A phenylalanine juts from one helix of the target, with a leucine a turn away and a pair of glutamates a turn or two in the other direction. The target is subunit IIA of a PTS lactose/cellobiose transporter from Erysipelotrichaceae, and facing it is a 66-residue minibinder. All structures and binding changes here are computer predictions, with nothing measured at the bench.

Target: MDNEENENIPFQIILHAGESKADSFLAMQSARKGNFEEADKYMKTAIDELQQAHQIQTNMMVKEANGEKIGFSVMFVHAQDHLSMAIFAKDIAKEYIEGFKLFYERGLLK

Starting binder: DEEELKAKARKILKSVLEKGNKENMRKMTKDYEDYEDNGADADDYLDKLEKDDEDLRLLFIAVIFL

Here is the predicted structure of the unmutated complex.
Amino acid sequence: MDNEENENIPFQIILHAGESKADSFLAMQSARKGNFEEADKYMKTAIDELQQAHQIQTNMMVKEANGEKIGFSVMFVHAQDHLSMAIFAKDIAKEYIEGFKLFYERGLLK
Amino acid sequence: DEEELKAKARKILKSVLEKGNKENMRKMTKDYEDYEDNGADADDYLDKLEKDDEDLRLLFIAVIFL
Repeated sequence: MDNEENENIPFQIILHAGESKADSFLAMQSARKGNFEEADKYMKTAIDELQQAHQIQTNMMVKEANGEKIGFSVMFVHAQDHLSMAIFAKDIAKEYIEGFKLFYERGLLK
Repeated sequence: DEEELKAKARKILKSVLEKGNKENMRKMTKDYEDYEDNGADADDYLDKLEKDDEDLRLLFIAVIFL
């Protein structure tokens, strides 16, 4: 049970981070076309996926603080890289969307 | 293309997690450790993996490129 959960944790984080990053890119693609309601919808989904990855990490840290033997692996450390990249992509997508909103508001794109 | 490959990789990762395929996860964890220890390029390491184990290859793509 606990060993099975520990083996899954890095891969769960990678999955949610990867889905979040994909949504951030879809949001930027939507914004480039002027579809800002759709872009905001993808951003909401990207944030929800990141929150799930964070919750997985938080649950593991709570278990470790309560004395459970969790064990860290190189794969778990690597999964944090995926989470960091997804967070950065989300932050960039927010800026990208605001930039294209301005371009459309100023009549620079049709 | 790259986005199609990433979509396939996400699908395989989701399937492995849903089915609880512990052997693939343990093997990928060990393969990733070997990859990190050797300092190999990801494309070169992907070529080293068993060519007839497409799930393992897609899982590696998920670990490295997602």

That phenylalanine is the target's Phe11, and the binder surrounds it with Leu13, Leu17, Met25, Met28 and Val63. Every swap is made in the binder, and each mutant is compared with its parent, the best design so far.

We begin with Leu17Val + Glu36Tyr + Ile64Thr + Leu66Tyr. Leu17, in helix 1, lies against target Asn8, Phe11, Gln12 and Leu15. Glu36 and Ile64 only graze the target, and Leu66's backbone hydrogen-bonds to target Lys21. Once these swaps are made, the binder is predicted to bind about as before, so the parent stays. Val17 keeps most of leucine's contacts, and Tyr66 adds hydrogen bonds to target Glu19, for no net gain.

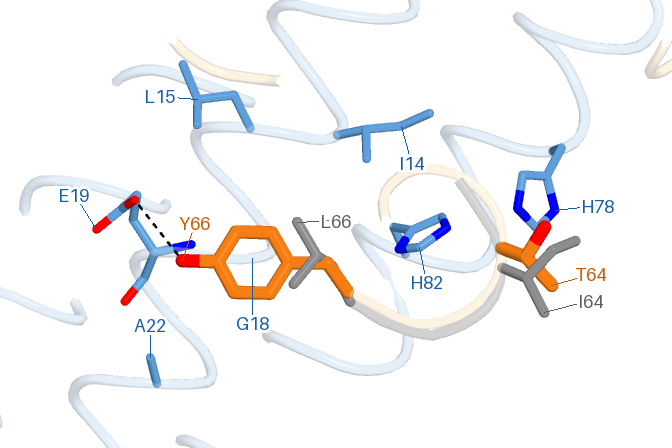
Leu66Tyr and Ile64Thr near target Glu19, His78 and His82, with old side chains gray, new ones orange and target residues blue. Dashes in these pictures mark polar contacts in a single prediction; the text counts only contacts that most of the models share.

Next is Leu17Ile + Lys22Glu + Thr29Asp. Alongside the Leu17 swap, this replaces Lys22, which pairs with target Glu4, and Thr29, which touches target Met75. Predicted binding deteriorates sharply, and no reliable complex emerges. One plausible cause is that Glu22 turns a salt bridge into repulsion.

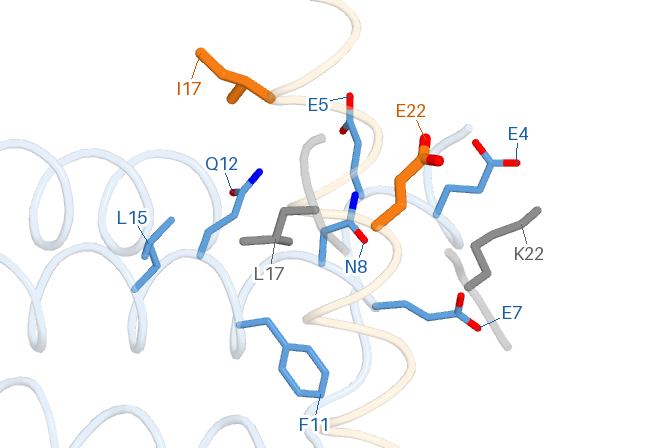
Leu17Ile and Lys22Glu overlaid on the parent's pose, near target Glu4, Phe11 and Leu15.

Leu13Arg + Arg26Tyr + Met28Glu + Glu33Met alters two neighbors of target Phe11, Leu13 and Met28, plus Arg26's salt bridge to target Glu7 and Glu33's contact with target Val74. Relative to the parent, computed binding falls steeply. The pose is uncertain, but charges beside an aromatic ring would probably be costly to bury.

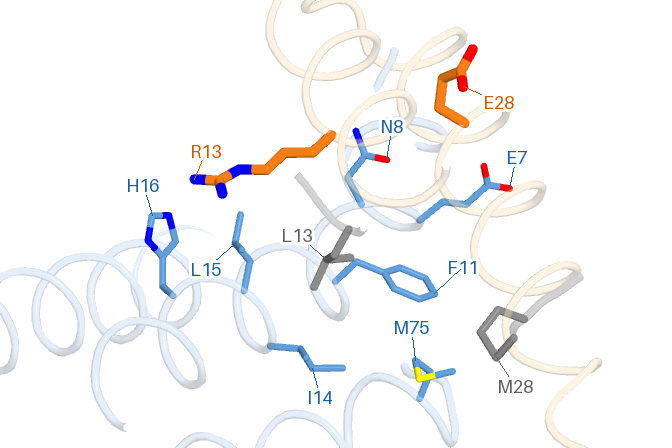
Leu13Arg and Met28Glu overlaid on the parent's pose, around target Phe11.

In Met25Val + Thr29Phe + Tyr32Trp + Val63His, the outgoing residues together cover target Asn8, Phe11, Val74, Met75 and His78. Modelled binding is far weaker, with no dependable placement. Three larger rings may simply crowd the surface around target Met75.

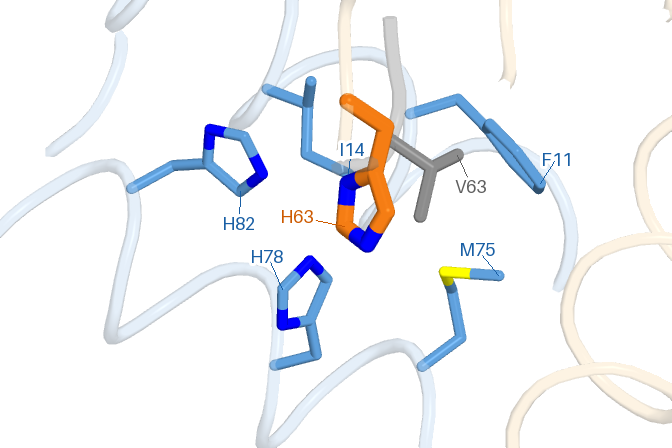
Val63His overlaid on the parent's pose, near target Phe11, Met75 and His78.

Lys22Met + Met25Leu + Met28Ile + Tyr32Phe reworks helix 2, where Lys22 pairs with target Glu4, both methionines touch target Phe11, and Tyr32 hydrogen-bonds to target His78. With these in place, the binder is predicted to bind more tightly, and this becomes the parent. Met22 stretches along target Glu4, Glu7 and Asn8, Leu25 stays on Phe11, and Ile28 just brushes it. Phe32 retains tyrosine's packing without the hydroxyl. Nonpolar fit seems to make up for two lost polar bonds, though no single swap can claim the credit.

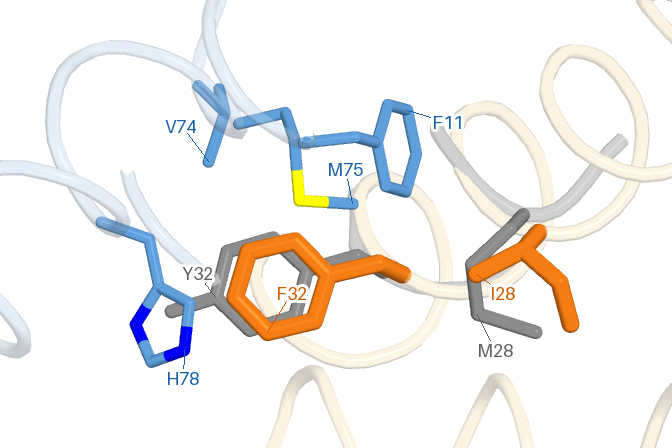
Tyr32Phe and Met28Ile beside target Phe11, Val74, Met75 and His78.

Met22His + Arg26Glu + Leu66Trp replaces the new methionine, the arginine that now bridges target Glu4 and Glu7, and the terminal leucine, now against target Ile14. Predicted binding drops heavily, leaving no trustworthy pose. An acid facing two glutamates is the obvious suspect.

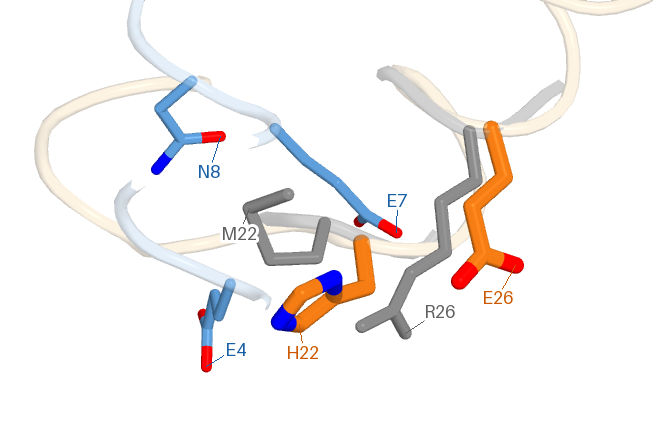
Met22His and Arg26Glu by target Glu4, Glu7 and Asn8.

Met22Ala + Leu25Glu + Arg26Met + Ile64Phe revisits positions 22 and 26, and also changes Leu25, on target Phe11, and the peripheral Ile64. Against the parent, modelled binding deteriorates badly and the placement is unresolved. Losing Arg26's salt bridges while setting a carboxylate beside the ring could explain it.

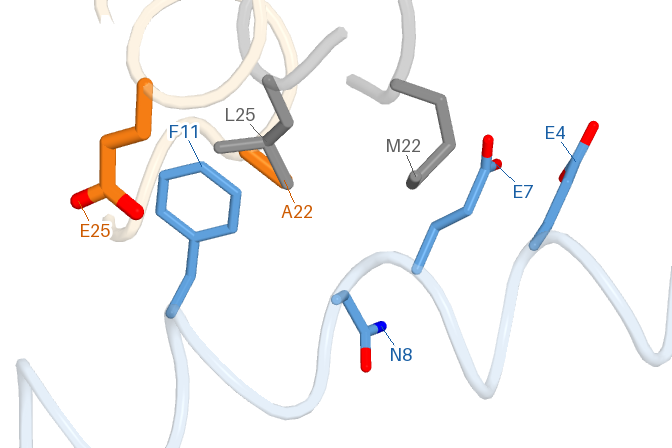
Met22Ala and Leu25Glu overlaid on the parent's pose, near target Glu7, Asn8 and Phe11.

Met22Ala alone trims the side chain that spans target Glu4, Glu7 and Asn8. Binding is predicted to be weaker. Alanine reaches only Glu4, suggesting that length matters here. The loss is smaller than in the previous mutant, so the other swaps there likely added harm.

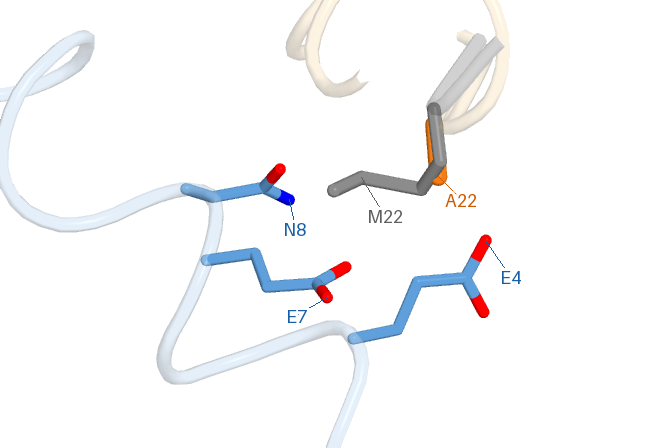
Met22Ala opposite target Glu4, Glu7 and Asn8.

Leu17Ile + Arg26Ala + Phe32Met + Ile64Val involves Leu17 on target Phe11 and Leu15, Arg26's salt bridges, Phe32 on target Val74, Met75 and His78, and the lightly engaged Ile64. So changed, the binder is expected to bind far more loosely, with no clear docking arrangement. Giving up both a charge and a ring may be too much.

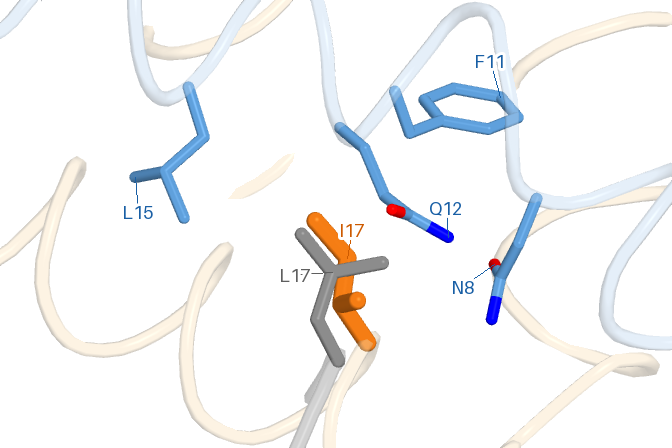
Leu17Ile near target Asn8, Phe11, Gln12 and Leu15.

Leu17Trp + Glu36Leu + Val63Leu enlarges two residues that touch target Phe11 and replaces Glu36, next to target Val74. Computed binding declines severely, and the complex is poorly defined. All three newcomers are hydrophobic, so shape may be the problem, particularly tryptophan's bulk.

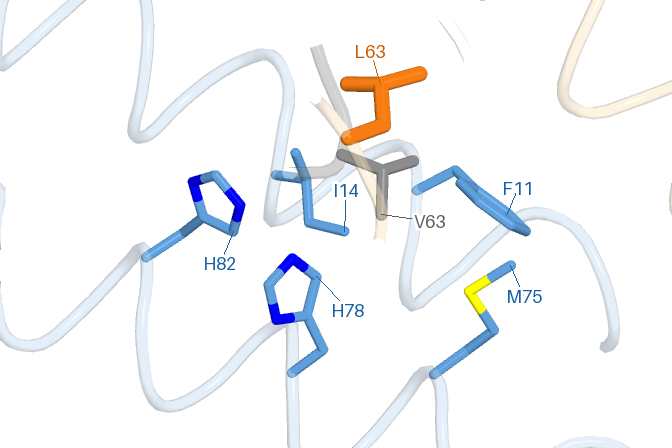
Val63Leu among target Phe11, Ile14, Met75 and His78.

Leu25Lys changes just one of the residues resting on target Phe11. Relative to the parent, predicted binding worsens greatly. Lysine still touches the ring and even hydrogen-bonds to target Asn8, while the binder's Met22 loses contact with that asparagine. The new bond probably cannot pay for bringing a charge into a greasy patch.

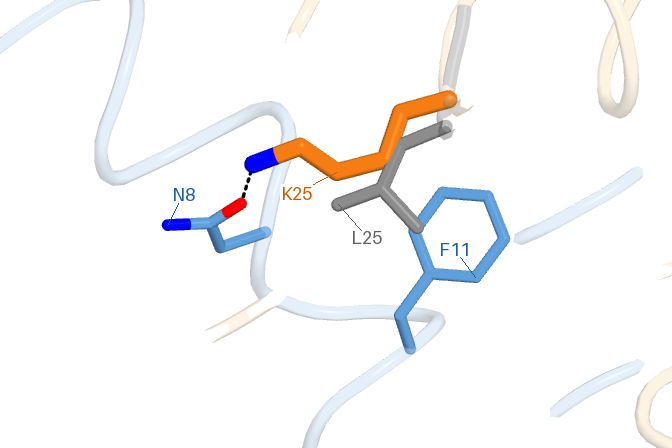
Leu25Lys next to target Asn8 and Phe11.

Now consider Lys8Glu + Lys14Arg + Leu66Asn. Lys8 has no lasting target contact, Lys14 lies on target Leu15, and Leu66 touches target Ile14. Modelled binding is stronger, and this mutant takes over as parent. Arg14 keeps the Leu15 contact and forms a salt bridge with target Glu19, Asn66 hydrogen-bonds to the backbone of target Ile14, and Glu8 stays off the interface. Either polar link could contribute, but they arrive together.

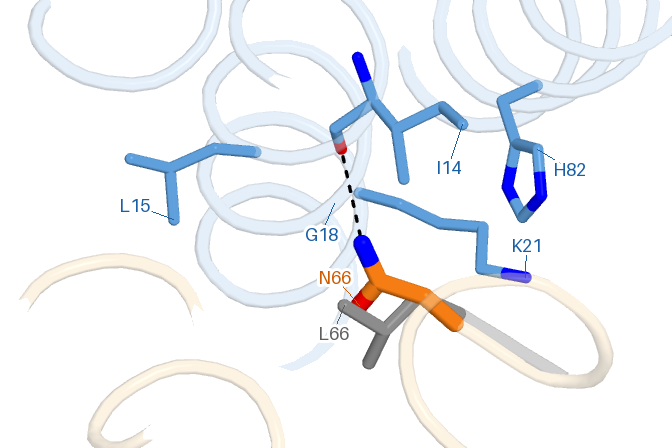
Leu66Asn near target Ile14, Lys21 and His82.

Arg10Gln + Leu17Phe + Ile28Gln + Glu33His exchanges Arg10, which pairs with target Glu19, Leu17 and Ile28 on target Phe11, and Glu33 at the fringe. With these swaps, the binder is predicted to hold on much more loosely, in no settled position. The missing salt bridge and altered packing around the ring are both candidates.

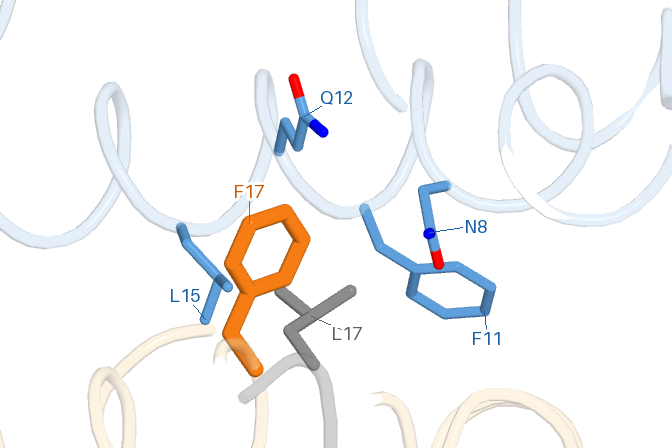
Leu17Phe facing target Asn8, Phe11, Gln12 and Leu15.

Lys11Arg + Asn21Asp + Val63Ile changes two residues off the interface, along with Val63 in helix 4, which touches target Phe11 and Met75. Predicted binding remains comparable, and the parent is kept. Ile63 additionally reaches target Ile14 and preserves the backbone hydrogen bonds to target His78 and His82, so there appears to be room for one more carbon.

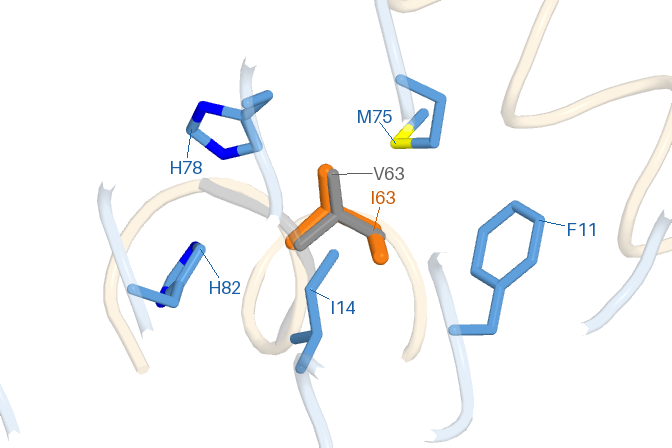
Val63Ile beside target Phe11, Ile14, Met75, His78 and His82.

Arg14Lys + Arg26Ile + Phe32His + Val63Thr covers the arginines paired with target Glu19 and Glu7, and two residues against target Met75. Compared with the parent, computed binding falls a long way, without a credible pose. Removing a salt bridge while making two nonpolar contacts more polar is a likely cause.

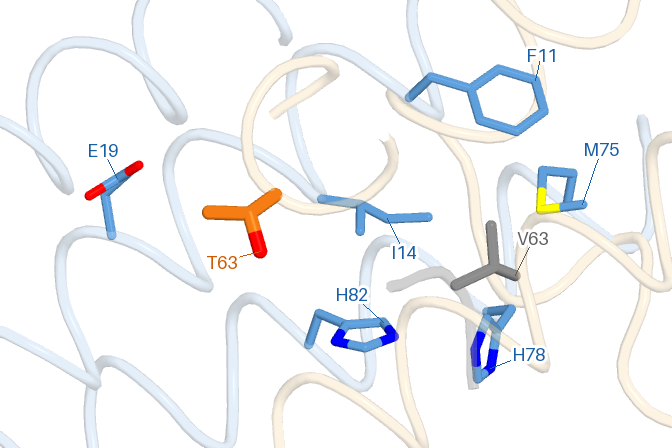
Val63Thr overlaid on the parent's pose, near target Phe11, Met75 and His78.

Leu17Asp is a single swap at the leucine nestled among target Asn8, Phe11, Gln12 and Leu15. Binding is expected to be much weaker, and no convincing complex forms. Aspartate has roughly leucine's shape, so the fault probably lies in burying its charge.

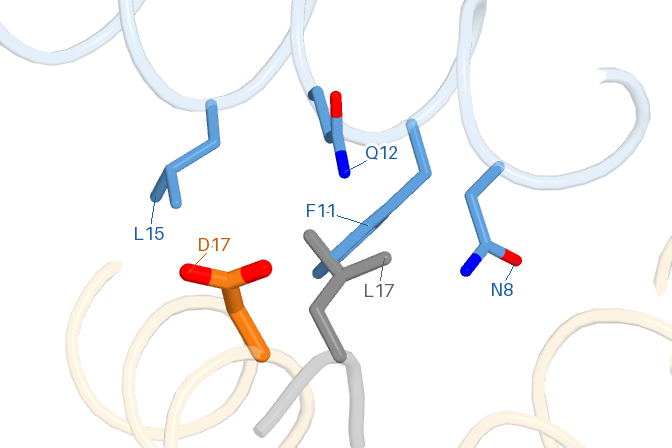
Leu17Asp among target Asn8, Phe11, Gln12 and Leu15.

Asp31Ile changes a helix 2 residue with no steady hold on the target. Once it is in, the binder is predicted to bind more tightly, making this the new parent. Ile31 makes no steady contact either, so contacts don't explain the gain. It might help the binder's own fold.

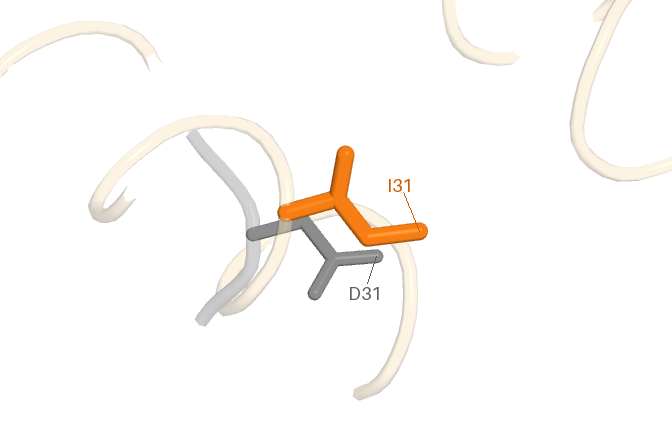
Asp31Ile, with no target residue close enough to draw.

Leu13Asp replaces the helix 1 leucine lying across target Phe11 and Leu15. Modelled binding deteriorates drastically, and the pose is lost. As at position 17, a carboxylate seems a poor partner for these nonpolar side chains.

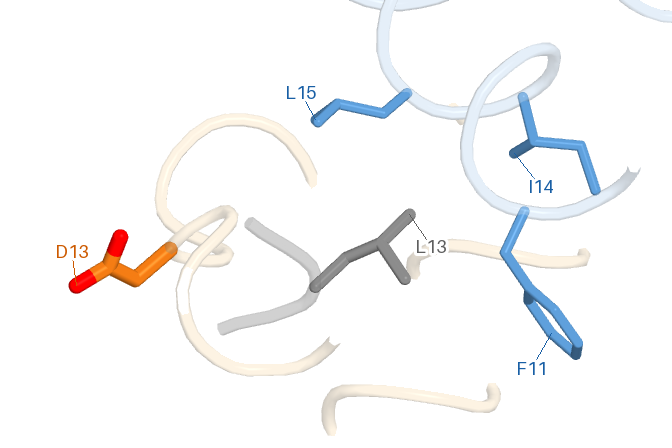
Leu13Asp overlaid on the parent's pose, near target Phe11, Ile14 and Leu15.

Leu17Ala shortens the side chain covering target Asn8, Phe11, Gln12 and Leu15. Relative to the parent, predicted binding suffers greatly. Only a backbone hydrogen bond to Asn8 remains at this position. Avoiding charge is apparently not enough: the residue must also fill the space, as valine largely did.

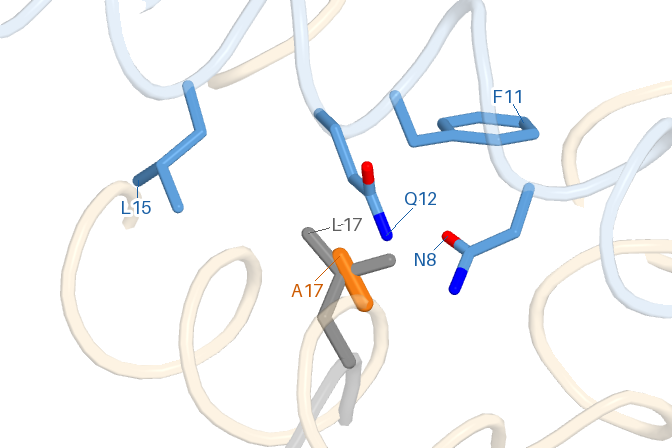
Leu17Ala opposite target Asn8, Phe11, Gln12 and Leu15.

The best design carries Lys8Glu + Lys14Arg + Lys22Met + Met25Leu + Met28Ile + Asp31Ile + Tyr32Phe + Leu66Asn. It is predicted to bind far better than the starting binder, through a confidently modelled interface.

Final binder: DEEELKAEARKILRSVLEKGNMENLRKITKIFEDYEDNGADADDYLDKLEKDDEDLRLLFIAVIFN

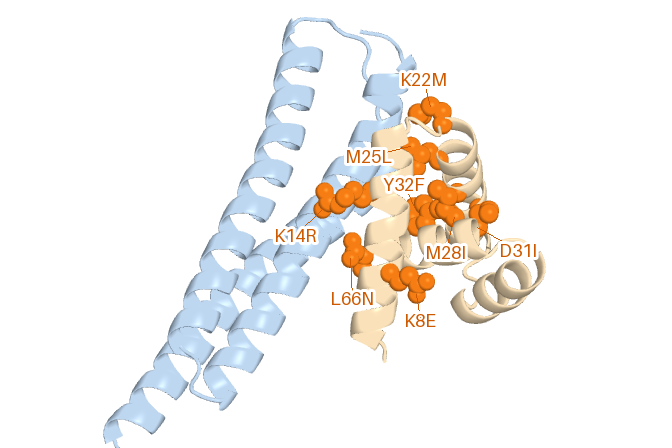
The final complex, with the target pale blue, the binder pale orange and side chains that differ from the start as orange spheres.

What the predictions favor, above all, is a nonpolar collar around target Phe11 and neighboring Leu15: leucines at binder positions 13, 17 and 25, isoleucine at 28, and valine or isoleucine at 63. Single swaps argue against a charge at 13, 17 or 25, and against shrinking 17 or 22 to alanine. Methionine at 22 lies along target Glu4 and Glu7, and phenylalanine at 32 covers target Val74, Met75 and His78.

Positive charge is favored at the edges, with binder Arg10 and Arg14 facing target Glu19, and Arg26 facing Glu4 and Glu7. That evidence comes only from combined swaps, as does the case for Asn66 and the caution against acids at 22 and 26 or bulky rings at 17 and 63. Isoleucine at 31 is favored too, though it has no steady contact with the target.